# Interface mutations in a minibinder against a bacterial DUF4174 domain-containing protein

Target sequence: MSHRLATALLFTLTNLVITMPLQATPLKDHLWKNRVIITFSASVKEPKRLALQKQMGEKACAFTDRNLVHIDLLQGSEDFNEMSQQFAVSSSGFQLLLLGKDGGVKLRSSTASLEDIFSLIDTMPMRRREMRDDQC

Starting binder sequence: QETIEEVQARAQREAAEEYEGGEEVDEKEAEKVVAAFEDLAEGLPPSDAAKARSFYKGLRASPFPRALRLLTLKKFLRLFV

In silico complex, binder last:
Amino acid sequence: MSHRLATALLFTLTNLVITMPLQATPLKDHLWKNRVIITFSASVKEPKRLALQKQMGEKACAFTDRNLVHIDLLQGSEDFNEMSQQFAVSSSGFQLLLLGKDGGVKLRSSTASLEDIFSLIDTMPMRRREMRDDQC
Amino acid sequence: QETIEEVQARAQREAAEEYEGGEEVDEKEAEKVVAAFEDLAEGLPPSDAAKARSFYKGLRASPFPRALRLLTLKKFLRLFV
Repeated sequence: MSHRLATALLFTLTNLVITMPLQATPLKDHLWKNRVIITFSASVKEPKRLALQKQMGEKACAFTDRNLVHIDLLQGSEDFNEMSQQFAVSSSGFQLLLLGKDGGVKLRSSTASLEDIFSLIDTMPMRRREMRDDQC
Repeated sequence: QETIEEVQARAQREAAEEYEGGEEVDEKEAEKVVAAFEDLAEGLPPSDAAKARSFYKGLRASPFPRALRLLTLKKFLRLFV
């Protein structure tokens, strides 16, 4: 009985250290600083999710110049449930939101085109001001 | 599409509709919002920049609570960011 309790305590301590949730930065911390791409995927193998990750890697400098961050939500996570309710996102298939620096939804899409997202951002007056400071 | 005057009028209306009174000002957010306004105004065509700055000057001088003035400025910026 004592060995099972000691083993359970050790597992609990190990699990707390190892499994402490890595929380995404709250959306509030991005306000007036970053634009946010939020993606909702049913699984890690979603083709549109994988395609978007590839595009982000290929265009990393251009992504950073636009002050973009990506919040990658997987069905079954607490953040997926909270944000899909917050933004009234359907749970059917891949969904993408673009949030402006004001936290407002600027795009809702079922496709994963980083070039289309860049084109939309590049029409924004604030983005045209920012281009003076681009690195790429 | 919208002129600076139309954005101003909508921002004032939307802020008045949302404002409940007694809100506290988050000073770090307020600084970022003002900085975002200055960056926008610097990038606007001269006549639009002058209108936007006149709006901001009038908002700063108004008798409205500071939380309402900040909310109005945030509503103004939504179309540009």

The site on the DUF4174 domain-containing protein comprised the loop residue W32, a helical stretch bearing P125, M126, R129 and R132, and a loop and strand running from K101 to K106. The 81-residue binder faced it mainly with its second and fourth helices and its C-terminus. All structures and outcomes described here were computed predictions, plausible but untested by experiment.

Each design was made from, and compared with, the baseline, meaning the best design up to that point.

## The face toward target P125 and M126

The first design carried L40->G in the binder's second helix, where the leucine had rested against target P125. Predicted binding was much stronger, and the design became the baseline. G40 only grazed target P125 and M126, but binder A36 now packed against M126 and binder L44 against P125, while binder V81 lost its packing with target K101. The leucine was probably too bulky, and its removal may have let its neighbors settle onto the target helix.

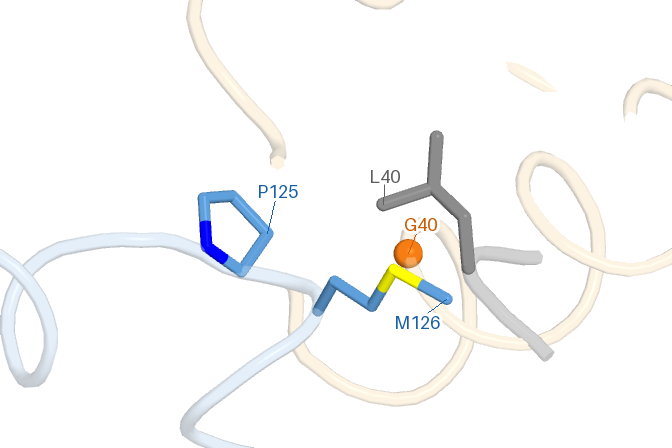
L40->G beside target P125 and M126, with the old side chain in gray, the new residue in orange and target residues in blue. Dashes in these pictures mark polar contacts in a single prediction; a bond that most other predictions lack is treated as absent in the text.

F80->Y added a hydroxyl to a fourth-helix residue that lay against target P125 and shared a backbone hydrogen bond with target M126. Predicted affinity decreased sharply, and F80 was retained. The variant could not be placed reliably on the target, so there were no new contacts to interpret. The hydroxyl may have been hard to accommodate in this particular baseline.

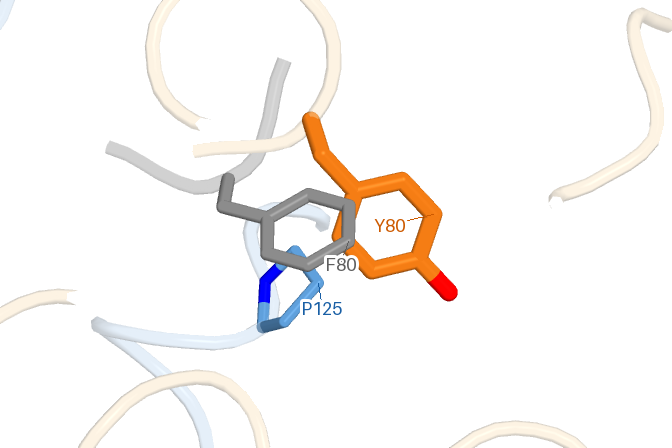
F80->Y overlaid on the baseline pose, with target P125.

## The charged rim of the site

The next design combined E29->I, E42->N and L77->K. Binder E29 had brushed target W32, L77 had packed against that tryptophan, and E42 had formed salt bridges with target R129 and R132. The combination was expected to hurt binding severely and was dropped. No dependable model of the complex emerged. A charge in place of the leucine beside W32 was a plausible cause, as was the loss of the acid at position 42, but the effects could not be separated.

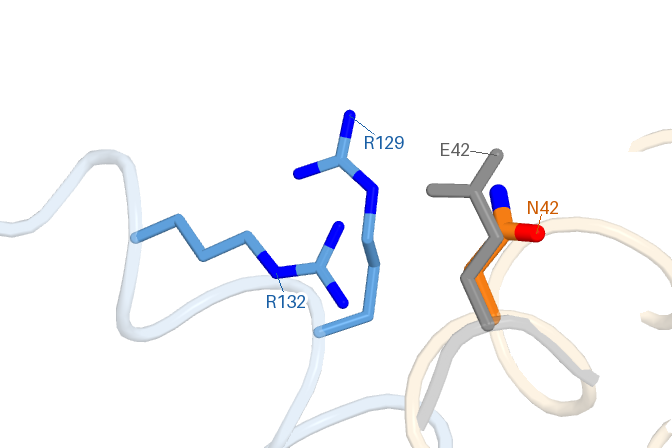
E42->N overlaid on the baseline pose, with target R129 and R132.

D39->K, E42->A and R78->Q were made together. Binder D39 had lain against target M126 and R129, E42 had paired with the target arginines, and R78 had made a backbone hydrogen bond to target K106. Predicted binding was much weaker, leaving the baseline in place. The binding mode was uncertain. Removing two acids and adding a lysine opposite arginines may have caused repulsion, although no single mutation could be blamed.

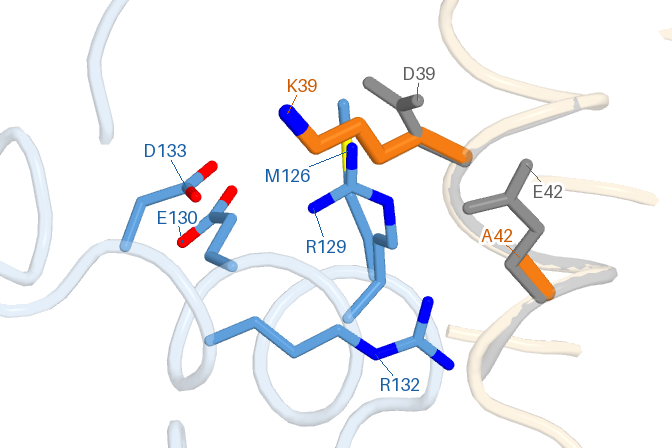
D39->K and E42->A overlaid on the baseline pose, with target M126, R129, E130, R132 and D133.

R78->E reversed the charge of the fourth-helix residue that hydrogen-bonded to target K106. A large decrease in predicted affinity followed, and the mutation was discarded. The variant had no well-defined position on the target. Because a backbone hydrogen bond need not depend on the side chain, the cause may have been electrostatic, perhaps repulsion from nearby target D102.

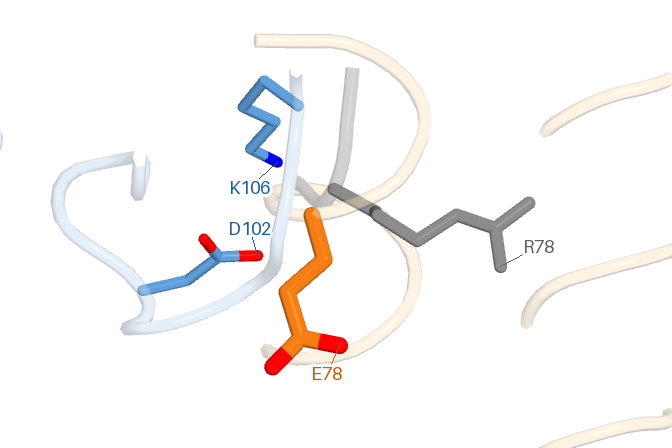
R78->E overlaid on the baseline pose, with target D102 and K106.

E42->L put a hydrocarbon side chain where the binder's glutamate had bridged to target R129 and R132. It was expected to hurt binding greatly and was not kept. Its contacts could not be established, but the result suggested that this baseline relied on charge pairing at position 42.

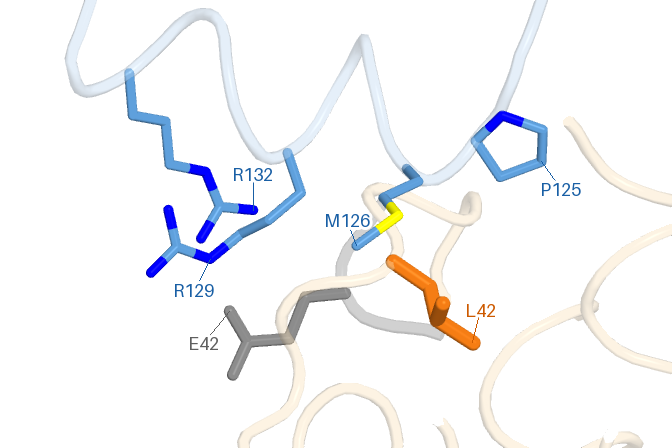
E42->L overlaid on the baseline pose, with target P125, M126, R129 and R132.

## The hydrophobic center and the binder's C-terminus

L44->E altered the loop after the binder's second helix, where the leucine had leaned on target P125. Predicted affinity decreased steeply, so L44 stayed. No reliable complex was obtained. A proline ring offers a carboxylate little to compensate for lost water, which probably made glutamate a poor partner.

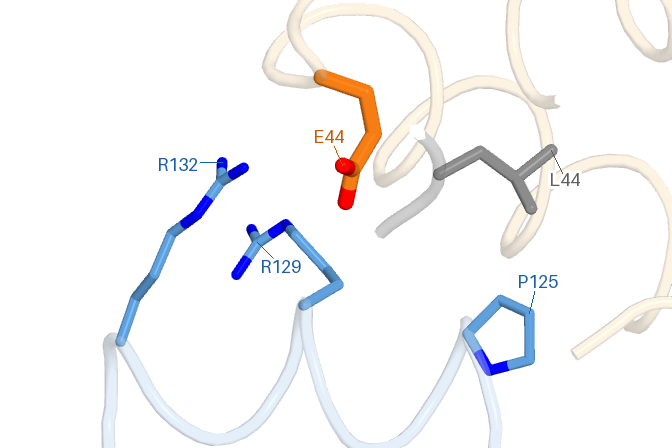
L44->E overlaid on the baseline pose, with target P125, R129 and R132.

V81->I enlarged the binder's last residue, which had nestled among target W32, D102 and M126. Predicted binding was far weaker, and the valine was retained. The position of the isoleucine could not be determined. Such a large response to one extra carbon suggested that space there was tight.

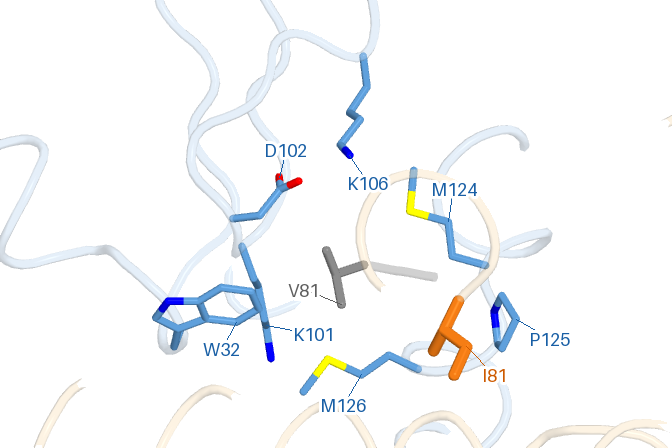
V81->I overlaid on the baseline pose, with target residues including W32, K101, D102 and M126.

K74->R, L79->V and F80->D all fell in the fourth helix. Binder K74 had packed against target W32, L79 had skimmed target M124 and P125, and F80 had covered P125 while bonding to the backbone of target M126. Together they were expected to hurt binding badly, and none was carried forward. The bound arrangement was unresolved. Exchanging an aromatic ring for a small acid beside the proline was a likely contributor, though it was not tested alone.

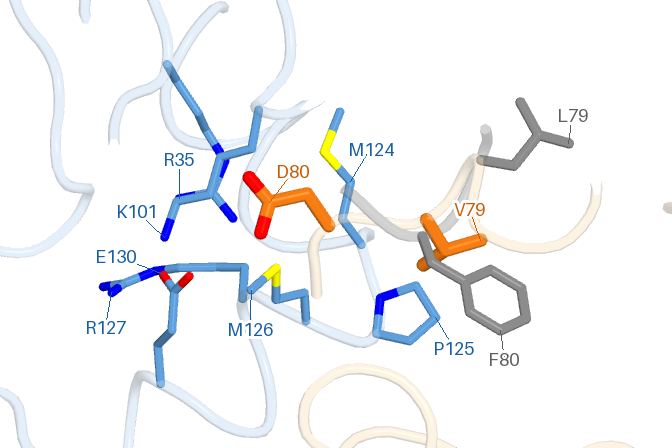
F80->D and L79->V overlaid on the baseline pose, with target residues including M124, P125 and M126.

G40->V placed a small branched side chain where the binder's glycine had made only glancing contact with target P125 and M126. Predicted affinity increased, and this design became the baseline. V40 packed against M126, while binder A36 ceased to do so. Valine seemed large enough to reach the methionine, yet short enough to avoid the crowding inferred for leucine.

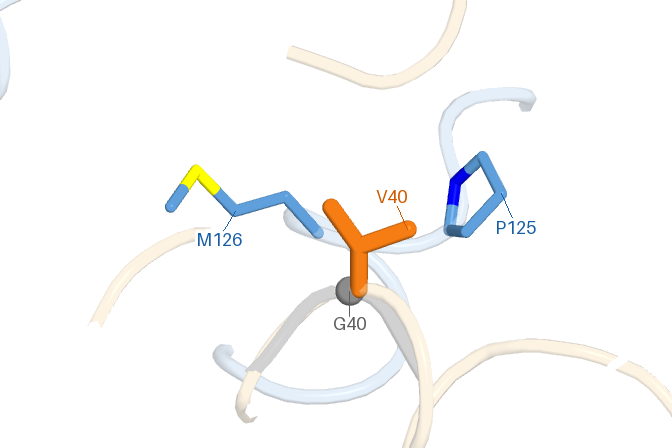
G40->V with target P125 and M126.

K32->L, L79->P and F80->Y were then introduced together. Binder K32 had lain against target W32, L79 had lightly touched target M124, and F80 had contacted target P125 and the M126 backbone. Predicted binding was stronger, and all three mutations entered the baseline. L32 kept the contact with W32, against which binder E29 now also packed. P79 grazed target K106 and M124, and Y80 preserved the contacts of the phenylalanine.

Leucine may have offered the indole ring a better nonpolar surface, and proline may have reshaped the end of the helix, but the gain could not be assigned to any one mutation. F80->Y alone had been strongly unfavorable in the G40 baseline, so its effect apparently depended on the surrounding residues.

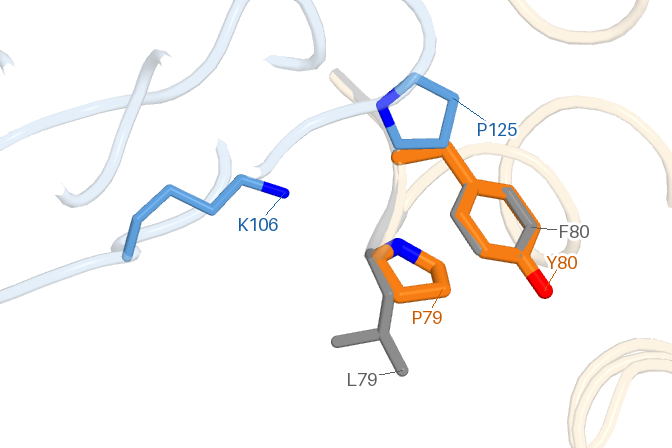
F80->Y and L79->P with target K106 and P125.

## The target's K106 strand and the flanks of the site

R78->F put an aromatic ring at the binder position that made a backbone hydrogen bond to target K106. Predicted binding was about the same, and the baseline kept R78. F78 maintained the bond and added packing against target G104 and K106, which apparently brought little net benefit.

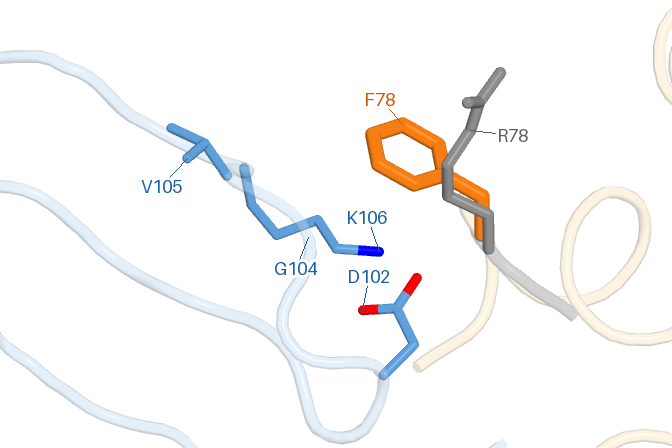
R78->F with target D102, G104, V105 and K106.

R78->Q replaced the same partner of target K106 with a neutral amide. It was expected neither to help nor to hurt and was not adopted. The backbone hydrogen bond again persisted, suggesting that this baseline did not need a positive charge at position 78.

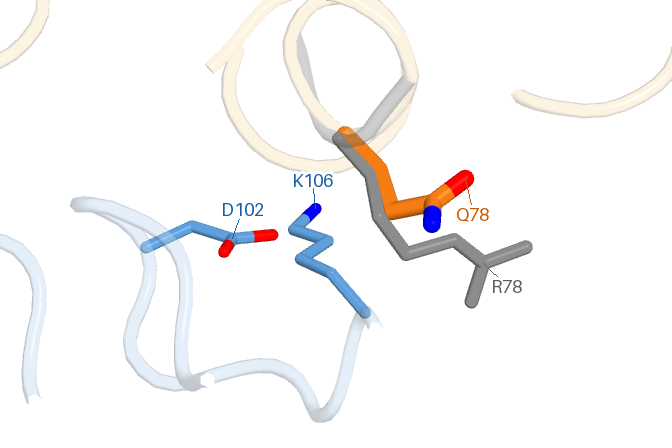
R78->Q with target D102 and K106.

E42->L was made again, now in the baseline containing L32, V40, P79 and Y80, where the glutamate still paired with target R129 and R132. Predicted affinity was essentially unchanged, and E42 remained. L42 lay against R129 without the salt bridges, and binder V81 lost its backbone hydrogen bond with target K101. Given the large penalty seen earlier, the intervening mutations may have made the interface less dependent on this charge pairing.

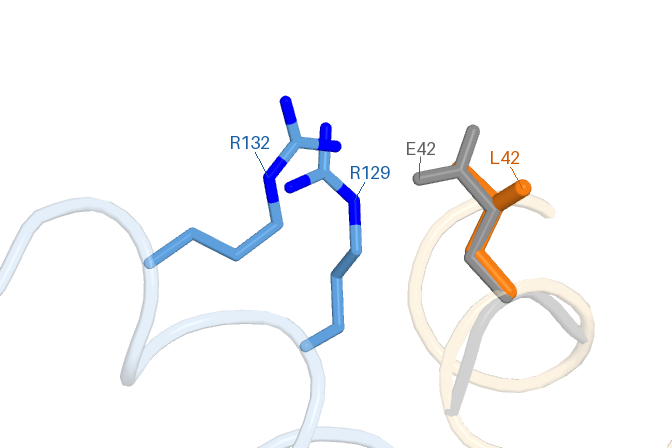
E42->L with target R129 and R132.

A36->V enlarged a second-helix residue that sat against target W32. No clear change in predicted binding resulted, so the alanine was kept. V36 reached target M126 as well as W32. Binder L32 gained contact with target K33, binder D39 formed a salt bridge with target R129, and binder V81 exchanged packing on target W32 for target K101. The added bulk appeared to redistribute contacts without improving the overall fit.

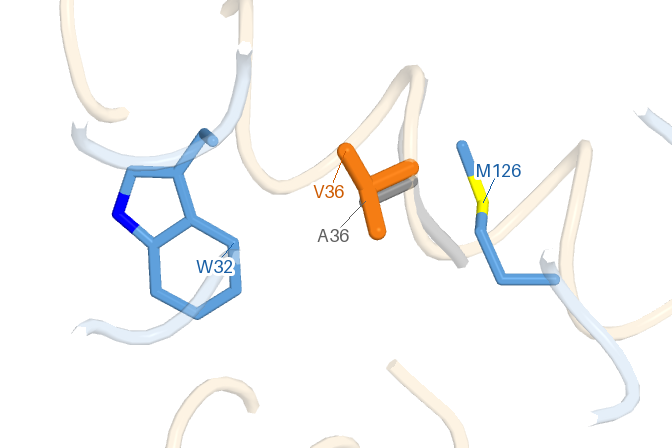
A36->V with target W32 and M126.

Another design joined K28->E, G43->A and S54->D. Binder K28 and S54 had made no persistent target contact, and G43 had just reached target P125, R128 and R129. Predicted affinity stayed roughly level, and the baseline stood. A43 packed against P125, E28 brushed target K33, and D54, in the third helix, remained out of contact. Binder A36 gained the packing with target M126 that binder D39 lost, while D39 formed a salt bridge with R129. The mutated positions were probably too peripheral to matter much.

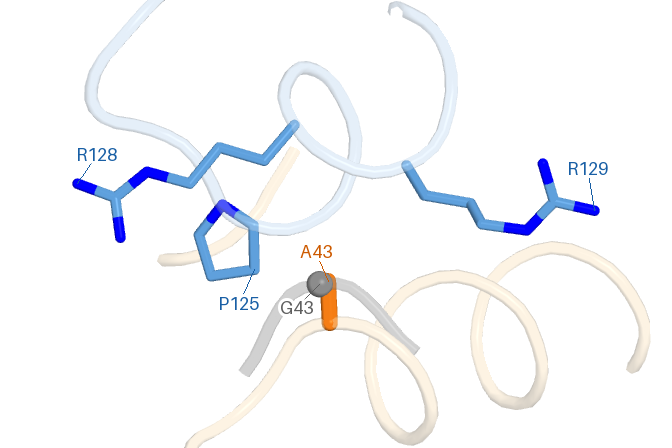
G43->A with target P125, R128 and R129.

K74->E, R78->K and Y80->F changed fourth-helix residues that had contacted target W32, target K106, and target P125 and M126, respectively. The set was expected to have little effect and was not carried forward. Each new residue kept its predecessor's contacts, although binder E29 lost its hydrogen bond and packing with W32. The tyrosine hydroxyl thus seemed dispensable, unless the mutations offset one another.

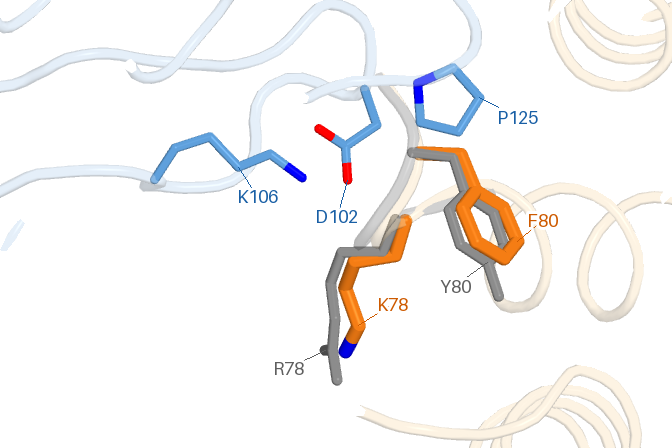
Y80->F and R78->K with target D102, K106 and P125.

E42->D shortened the binder acid that bridged to target R129 and R132. Predicted binding was comparable, and the glutamate was retained. D42 kept the packing and salt bridge with R129 but engaged R132 through a backbone hydrogen bond instead, apparently an even exchange.

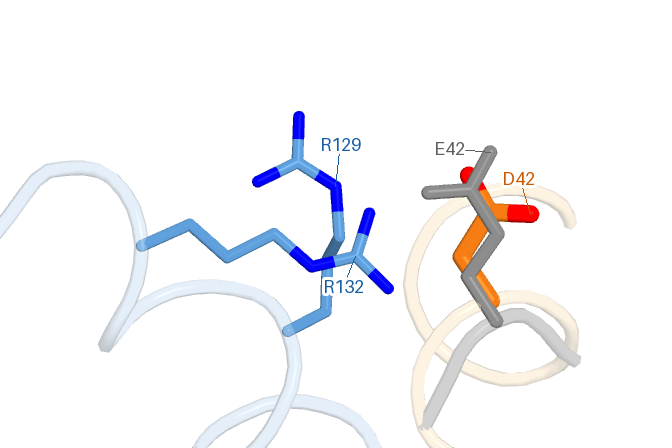
E42->D with target R129 and R132.

## The interface as a whole

The best design differed from the start by K32->L, L40->V, L79->P and F80->Y, and its predicted binding was much stronger.

Final binder sequence: QETIEEVQARAQREAAEEYEGGEEVDEKEAELVVAAFEDVAEGLPPSDAAKARSFYKGLRASPFPRALRLLTLKKFLRPYV

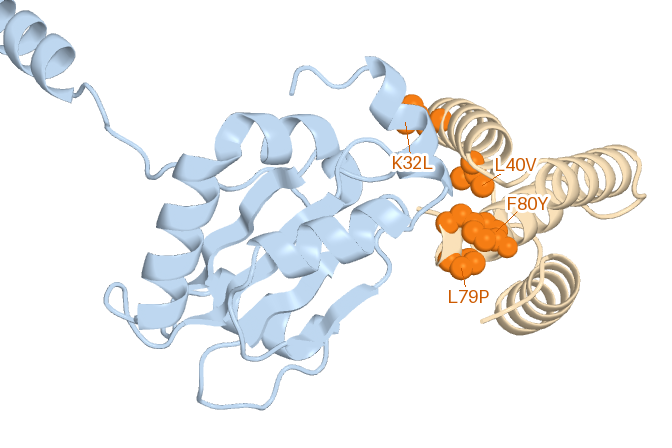
The final complex, with the target in pale blue, the binder in pale orange and side chains that differ from the start as orange spheres.

The predictions favored a closely fitted, largely nonpolar surface over target W32, P125 and M126. Binder L32, V33, A36, K74 and L77 surrounded W32, with E29 adding a hydrogen bond. Target P125 was best served by a leucine at binder position 44 and an aromatic ring at 80, where tyrosine was accepted only alongside other mutations. Size mattered near target M126: valine was preferred at binder position 40 over glycine and especially leucine, and at 81 over isoleucine.

Around this center, binder positions 78, 80 and 81 made backbone hydrogen bonds to target K106, M126 and K101, and acids at 39 and 42 complemented the target arginines. In the best design, position 42 also tolerated aspartate or leucine, and 78 a neutral or positive side chain. The predictions argued against extra bulk at 40 or 81 and against an acid at 44 or 78. Less certainly, because they were tested only in combination, they also disfavored a lysine at 39 or 77 and an aspartate at 80.